Biochemist: The target is the ArnR1-like winged helix-turn-helix domain-containing protein from Thermoplasmata, or possibly one domain of it.

Target sequence: MNFIIKLLIMEEGFVLSNKFRKVVFNELITSDANARDISKKHHIPLSAVERAIKDLEGAGLIKEDKDRYTLTKEGEKLAEKLKRQMI

Starting nanobody, numbered sequentially: QVQLVESGGGSVQAGGSLRLSCAASGSISRITYYGWFRQAPGKEREGVAALSKAFGSAYYANSVKGRFTVSLDNAKNTVYLQMNSLKPEDTALYYCAAKSRYSDSSGSSDDFDYWGQGTQVTVSA

Computed backbone of the complex, before any changes:
Amino acid sequence: MNFIIKLLIMEEGFVLSNKFRKVVFNELITSDANARDISKKHHIPLSAVERAIKDLEGAGLIKEDKDRYTLTKEGEKLAEKLKRQMI
Amino acid sequence: QVQLVESGGGSVQAGGSLRLSCAASGSISRITYYGWFRQAPGKEREGVAALSKAFGSAYYANSVKGRFTVSLDNAKNTVYLQMNSLKPEDTALYYCAAKSRYSDSSGSSDDFDYWGQGTQVTVSA
Repeated sequence: MNFIIKLLIMEEGFVLSNKFRKVVFNELITSDANARDISKKHHIPLSAVERAIKDLEGAGLIKEDKDRYTLTKEGEKLAEKLKRQMI
Repeated sequence: QVQLVESGGGSVQAGGSLRLSCAASGSISRITYYGWFRQAPGKEREGVAALSKAFGSAYYANSVKGRFTVSLDNAKNTVYLQMNSLKPEDTALYYCAAKSRYSDSSGSSDDFDYWGQGTQVTVSA
């Protein structure tokens, strides 16, 4: 039994309940990005994007790689789960 | 590199309580999950509880729900497993485990990267 997957199910509300975390997480599903690019693309204040990034990184869903952010393996598992449930 | 050291195991009569401790040291700032596992002789290792460091949420095996509680003291970097209403079936070697944000995780049971040496819990009838 994978206990991390069970916890990730409980954590999907963390992503979906905040519009900025949702925007940032969804952006990083399709491409790596830095905070400034996300802020400009989605017309969201840079500070709000930075807060969402800090929250998602602290939760272990994203990581920094070469001055940009990508999903962790846990983030990828959550992304796959959200895709299956939403459709 | 993360080191995990369990303590607090011992022998207790059925119905008793024990609290296990797991001191984490090393590169612990990147840990995202802690877990407790156990293995009885002749059985496969099984998950007992897991804790999200960021959210404080916990997940428990059905066999221990309502009896065991996992918690974390961030100041001490120590994970606890409070075990109440112990049964002989809880007799096992208990392991602390941790998951790192940056690990590849491909070689770990239940995706946990770091493991302690274990602490023995023996519950007599």

Structural biologist: All structures and effects here are computed rather than measured, with each outcome resting on a model's score for the predicted interface.

Biochemist: The first candidate is F55->I/G107->L, in the binder's CDR2 and CDR3. What happens?

Structural biologist: Neither original residue has a known partner, because the starting design cannot be placed reliably on the target. The pair is predicted to weaken binding. The placement stays uncertain, so no contact explains the decline, and the starting design remains the template.

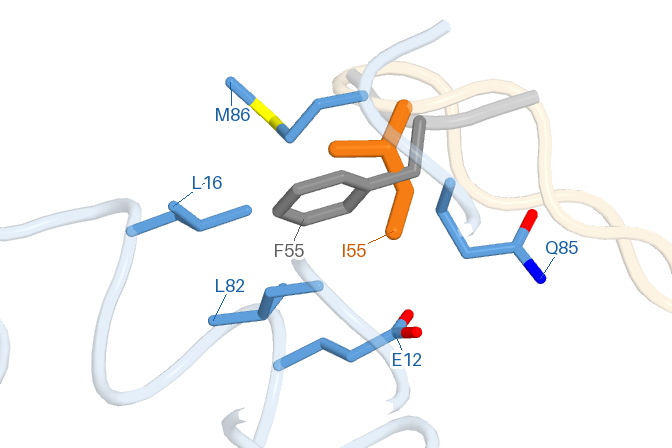
F55->I near target E12, L16, L82, Q85 and M86, with the old binder laid onto the new pose; the old side chain is gray, the new one orange and target residues blue. In every panel, a dashed line is a polar contact in that particular model; a bond that most other predictions lack is treated as absent in the text.

Biochemist: And G107->L alone?

Structural biologist: Again the glycine has no defined contacts to compare. This candidate is inferior by the score and still has no dependable pose. Leucine by itself does not help this template.

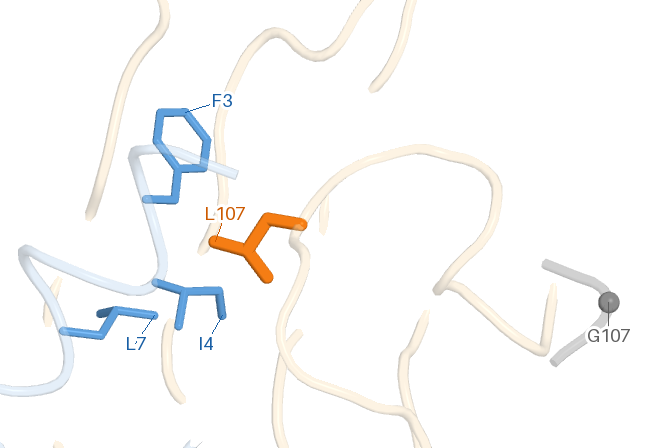
G107->L near target F3, I4 and L7, with the old binder laid onto the new pose.

Biochemist: What about F55->I/S106->E?

Structural biologist: F55 and the CDR3 serine likewise have no assignable partners. Predicted binding is improved, and this becomes the template. A defined pose emerges, with I55 against target E11, F14 and A59, while E106 makes no consistent contact. A compact, branched hydrocarbon plausibly suits that partly nonpolar patch, but the two mutations share the credit, especially as I55 did not help alongside L107.

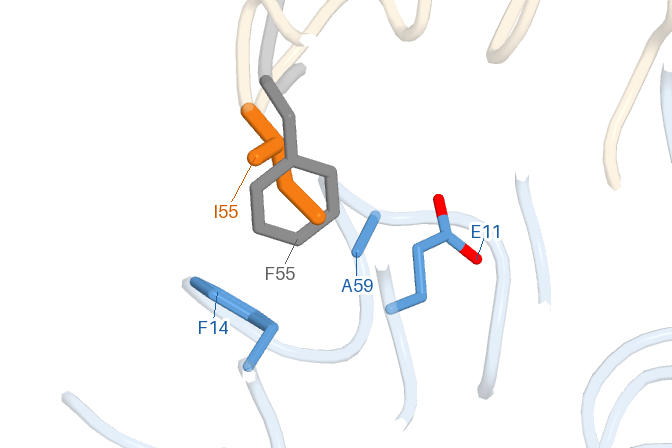
F55->I with target E11, F14 and A59.

Biochemist: Next is D110->Y/F112->L, both in CDR3.

Structural biologist: D110 grazes target M1, N2 and I4, and F112 rests on I4. The change is predicted to destabilize the complex greatly, and the pose becomes unreliable. Leucine may cover I4 less well than a flat aromatic ring, or tyrosine may crowd the target's N terminus. This pair cannot distinguish the two.

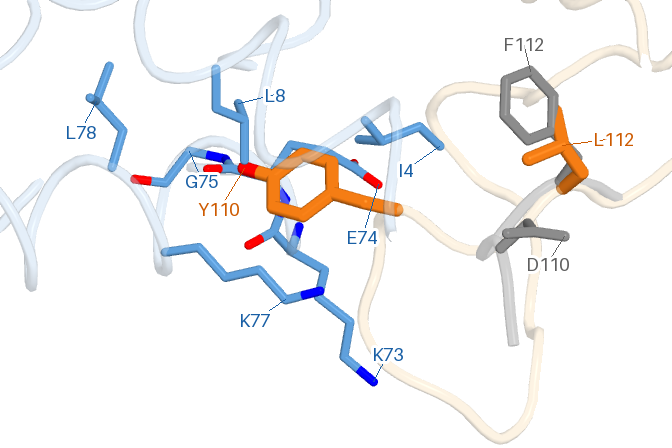
D110->Y/F112->L, laid onto the earlier design's pose, near target I4, L8, K73, E74, G75, K77 and L78.

Biochemist: How does A58->P/Y102->N fare?

Structural biologist: In CDR2, A58 lightly touches target L7 and M10. In CDR3, Y102 lies against K63, on a target strand. Predicted binding is sharply reduced, with no trustworthy pose left. Proline restricts the backbone and removes its amide hydrogen, while asparagine lacks a ring to lay along the lysine's carbon chain. Either could be responsible.

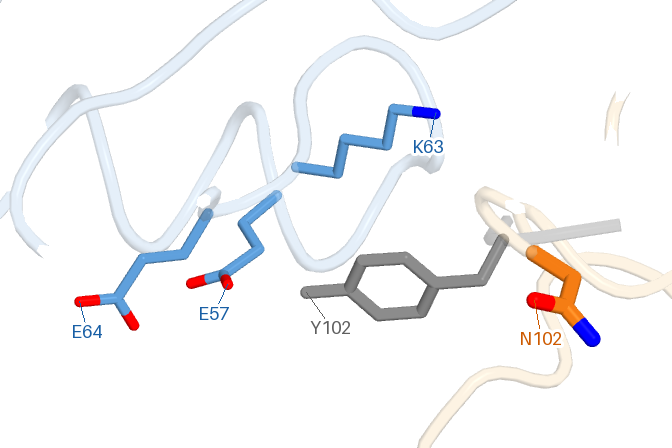
Y102->N, laid onto the earlier design's pose, near target E57, K63 and E64.

Biochemist: And Y59->F/Y102->K?

Structural biologist: The binder's Y59, in CDR2, spans target M1, F3, K6, L7 and M10, and Y102 again starts on K63. These mutations are predicted to diminish binding severely, and the model no longer settles on a placement. A lysine next to K63 could be repelled, though the loss of Y59's hydroxyl may matter too.

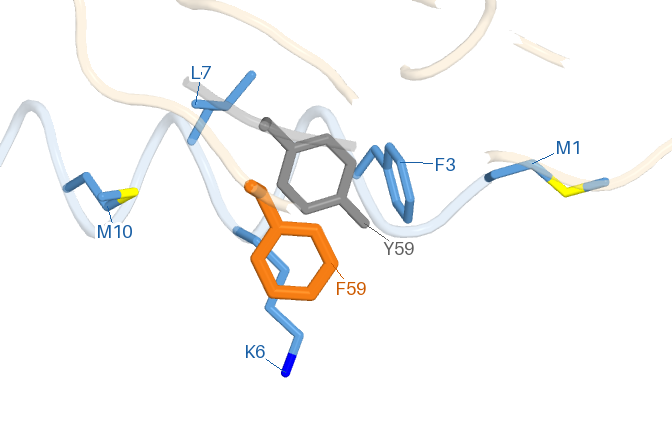
Y59->F with target M1, F3, K6, L7 and M10.

Biochemist: What does Y102->D/F112->V do?

Structural biologist: It replaces the rings that sit on target K63 and I4. The candidate is far inferior by the score and has no reliable pose. Aspartate could in principle pair with K63, yet neutral, positive and negative replacements have now all fared badly. That suggests this template depends on the tyrosine's shape, although each replacement came with a second mutation.

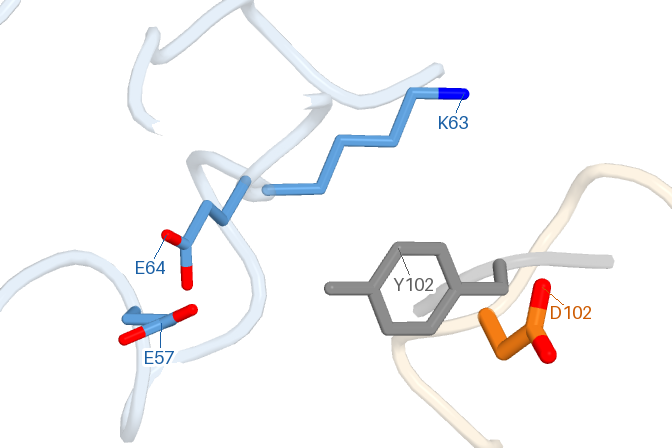
Y102->D with target E57, K63 and E64.

Biochemist: Now Y33->R/G107->L.

Structural biologist: Y33, in CDR1, contacts target I4, L7 and E11, and hydrogen-bonds to E11 and the backbone of A59. G107 has no regular partner. The pair is predicted to boost binding and is carried forward in the template. R33 keeps the L7 contact and forms salt bridges with E11 and E74, while L107 just reaches target K77.

The pose shifts as well. Binder A54 gains target A59, I55 gains M10, and the framework's N62 hydrogen-bonds to K6. Binder A50 leaves L7, K99 leaves I4, and S52 loses its hydrogen bond to E11. A long, positive side chain between two glutamates is an attractive explanation, but leucine may contribute here despite its showing on the starting design.

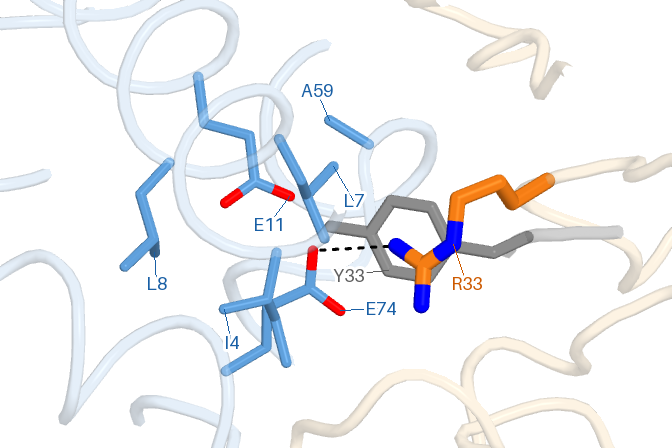
Y33->R with target I4, L7, L8, E11, A59 and E74.

Biochemist: What about S52->I, in CDR2?

Structural biologist: The serine only skims target M10. Isoleucine is predicted to weaken binding greatly. It does touch target L7, M10, E11 and A59, while binder A50 regains L7, and D111 meets I4 and forms a salt bridge with K77. However, I55 loses E11 and A59, and binder S57 loses M10. The added bulk seems to displace its neighbors, so new contacts need not mean a better fit.

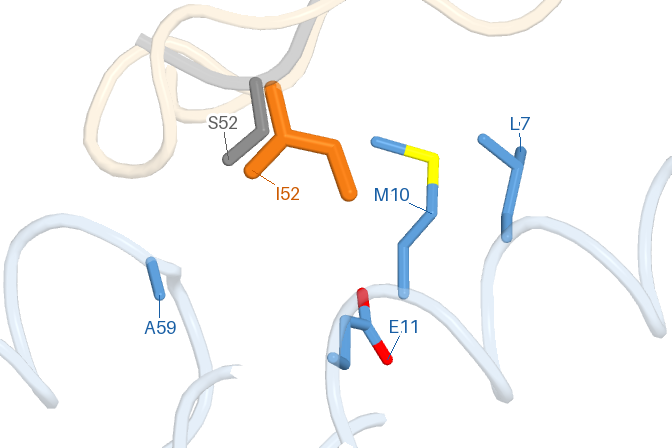
S52->I with target L7, M10, E11 and A59.

Biochemist: And A54->D/Y59->F, both in that loop?

Structural biologist: A54 sits against target G58 and A59, and Y59 covers F3, K6, L7 and M10. Predicted binding is heavily reduced, and the pose is no longer dependable. Aspartate may be costly to bury against such small, uncharged residues. Still, both candidates containing F59 have fared poorly, so the missing hydroxyl is also a suspect.

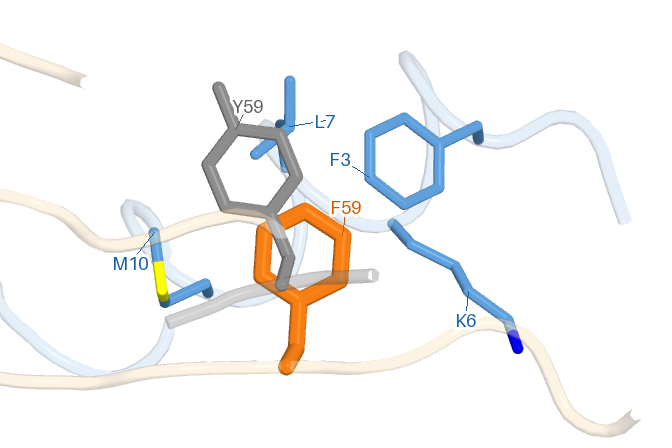
Y59->F with target F3, K6, L7 and M10.

Biochemist: How about two methionines, A50->M/I55->M?

Structural biologist: A50, in CDR2, contacts target F3, and I55 contacts M10, E11, F14 and A59. Together the mutations are predicted to destabilize the complex substantially. M50 extends to L7 and M10 as well as F3, and M55 keeps the isoleucine's partners except A59. Meanwhile binder S57 loses M10, Y59 loses L7, and N62 loses its bond to K6. M50 may intrude on space its neighbors use, or flexible M55 may fit less snugly.

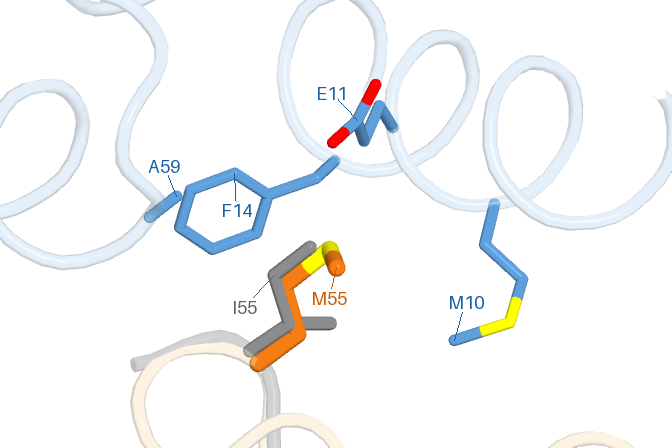
I55->M with target M10, E11, F14 and A59.

Biochemist: What happens with R33->L?

Structural biologist: The arginine lies on target L7 and pairs with E11 and E74. Leucine is far inferior by the score, leaving no credible pose. Because this mutation stands alone, it shows that the template depends on R33. Leucine could offer L7 a nonpolar surface but nothing to the glutamates, so charge and reach probably matter.

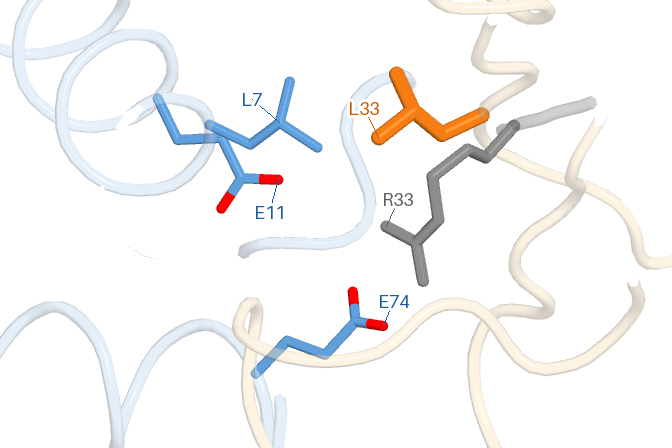
R33->L with target L7, E11 and E74.

Biochemist: And S52->A?

Structural biologist: The serine has only that marginal contact with target M10. Alanine is predicted to diminish binding drastically, and the placement becomes uncertain. The contacts do not explain so large an effect. Since isoleucine and alanine both lack the hydroxyl, it may help to hold the CDR2 loop in shape.

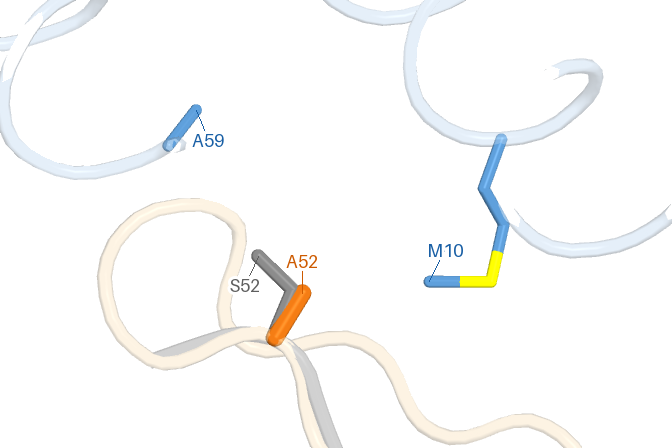
S52->A with target M10 and A59.

Biochemist: Next comes I55->V/S105->Y.

Structural biologist: I55 touches target M10, E11, F14 and A59, while S105, in CDR3, brushes K73. Predicted binding is much reduced. V55 keeps only E11 and F14, and Y105 finds no lasting partner. Binder S52 gains a hydrogen bond to E11 and F112 contacts I4, but N62 loses K6. Valine, one carbon smaller, may underfill the patch, though the tyrosine could also disturb CDR3.

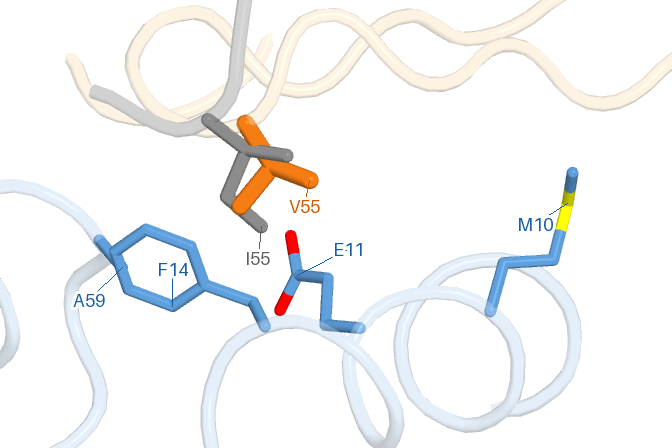
I55->V with target M10, E11, F14 and A59.

Biochemist: What does S108->N do?

Structural biologist: This CDR3 serine has no persistent contact with the target. Asparagine is predicted to weaken binding markedly, and no reliable pose remains. No direct contact accounts for that, though a change in the loop's conformation might.

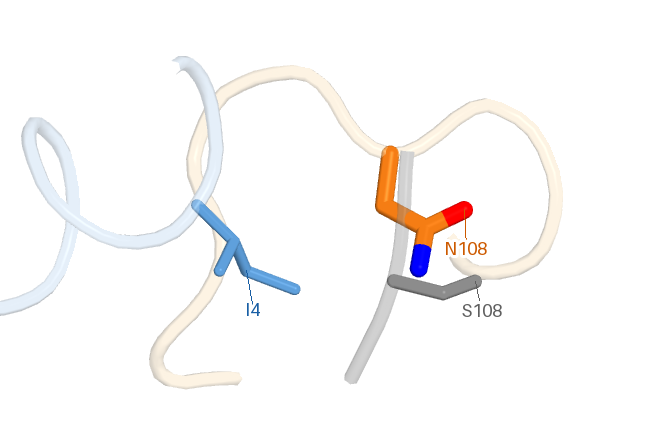
S108->N, laid onto the earlier design's pose, near target I4.

Biochemist: And D110->Y alone?

Structural biologist: In the current template, D110 has no consistent target partner either. The mutation is predicted to strengthen binding, and it is kept. Y110 makes no stable contact itself, but binder D104 gains target T72 and L107 gains L7, while T32 loses G60. The effect is probably indirect, through how CDR3 settles. This casts suspicion on F112->L in the earlier pairing, although the template was different then.

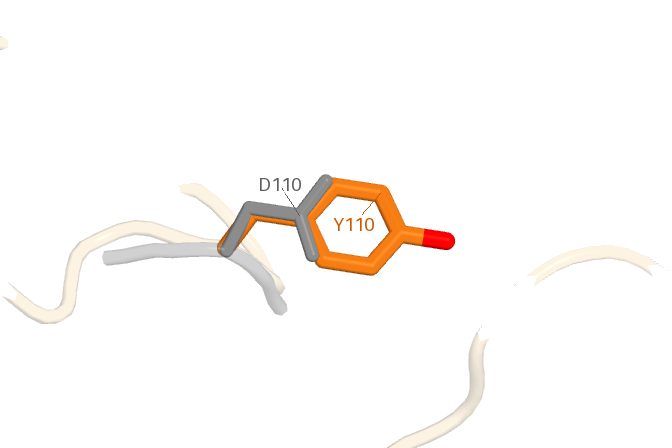
D110->Y, with no target residue close enough to be drawn.

Biochemist: Which design is best overall?

Structural biologist: That last candidate, which carries Y33->R/F55->I/S106->E/G107->L/D110->Y. It is far superior to the start by the score, and its interface is predicted with confidence.

Final sequence: QVQLVESGGGSVQAGGSLRLSCAASGSISRITRYGWFRQAPGKEREGVAALSKAIGSAYYANSVKGRFTVSLDNAKNTVYLQMNSLKPEDTALYYCAAKSRYSDSELSSYDFDYWGQGTQVTVSA

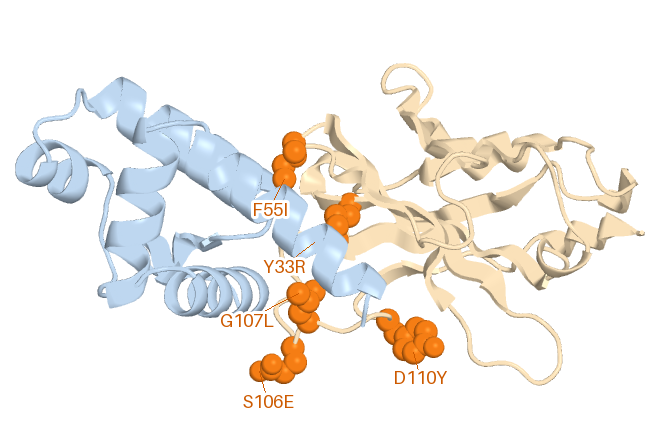
The whole final complex, with the target pale blue, the binder pale orange and side chains that differ from the start as orange spheres.

Biochemist: So what does this target want from a binder?

Structural biologist: The predictions favor nonpolar coverage of the target's N-terminal helix, with well-placed charges alongside. Binder Y59 covers F3, K6, L7 and M10, I55 fits against M10, E11, F14 and A59, and L107 lies on I4, L7, L8 and K77. Position 33 favors a long, positive side chain that reaches both E11 and E74. The binder's acidic D104 pairs with K63 and hydrogen-bonds to the K73 backbone, while N62 bonds to K6 and S109 to the M1 backbone, though these three were never varied.

Small residues appear to suit binder positions 50, 52 and 54, with serine preferred at 52. The predictions argue against a nonpolar residue at 33, extra bulk in the middle of CDR2 and, on evidence from paired mutations only, replacing I55 or the aromatics at 59, 102 and 112. They also favor care with CDR3 residues that have no steady target contact: serine is preferred at 108 and tyrosine at 110, perhaps because they position the residues that do touch.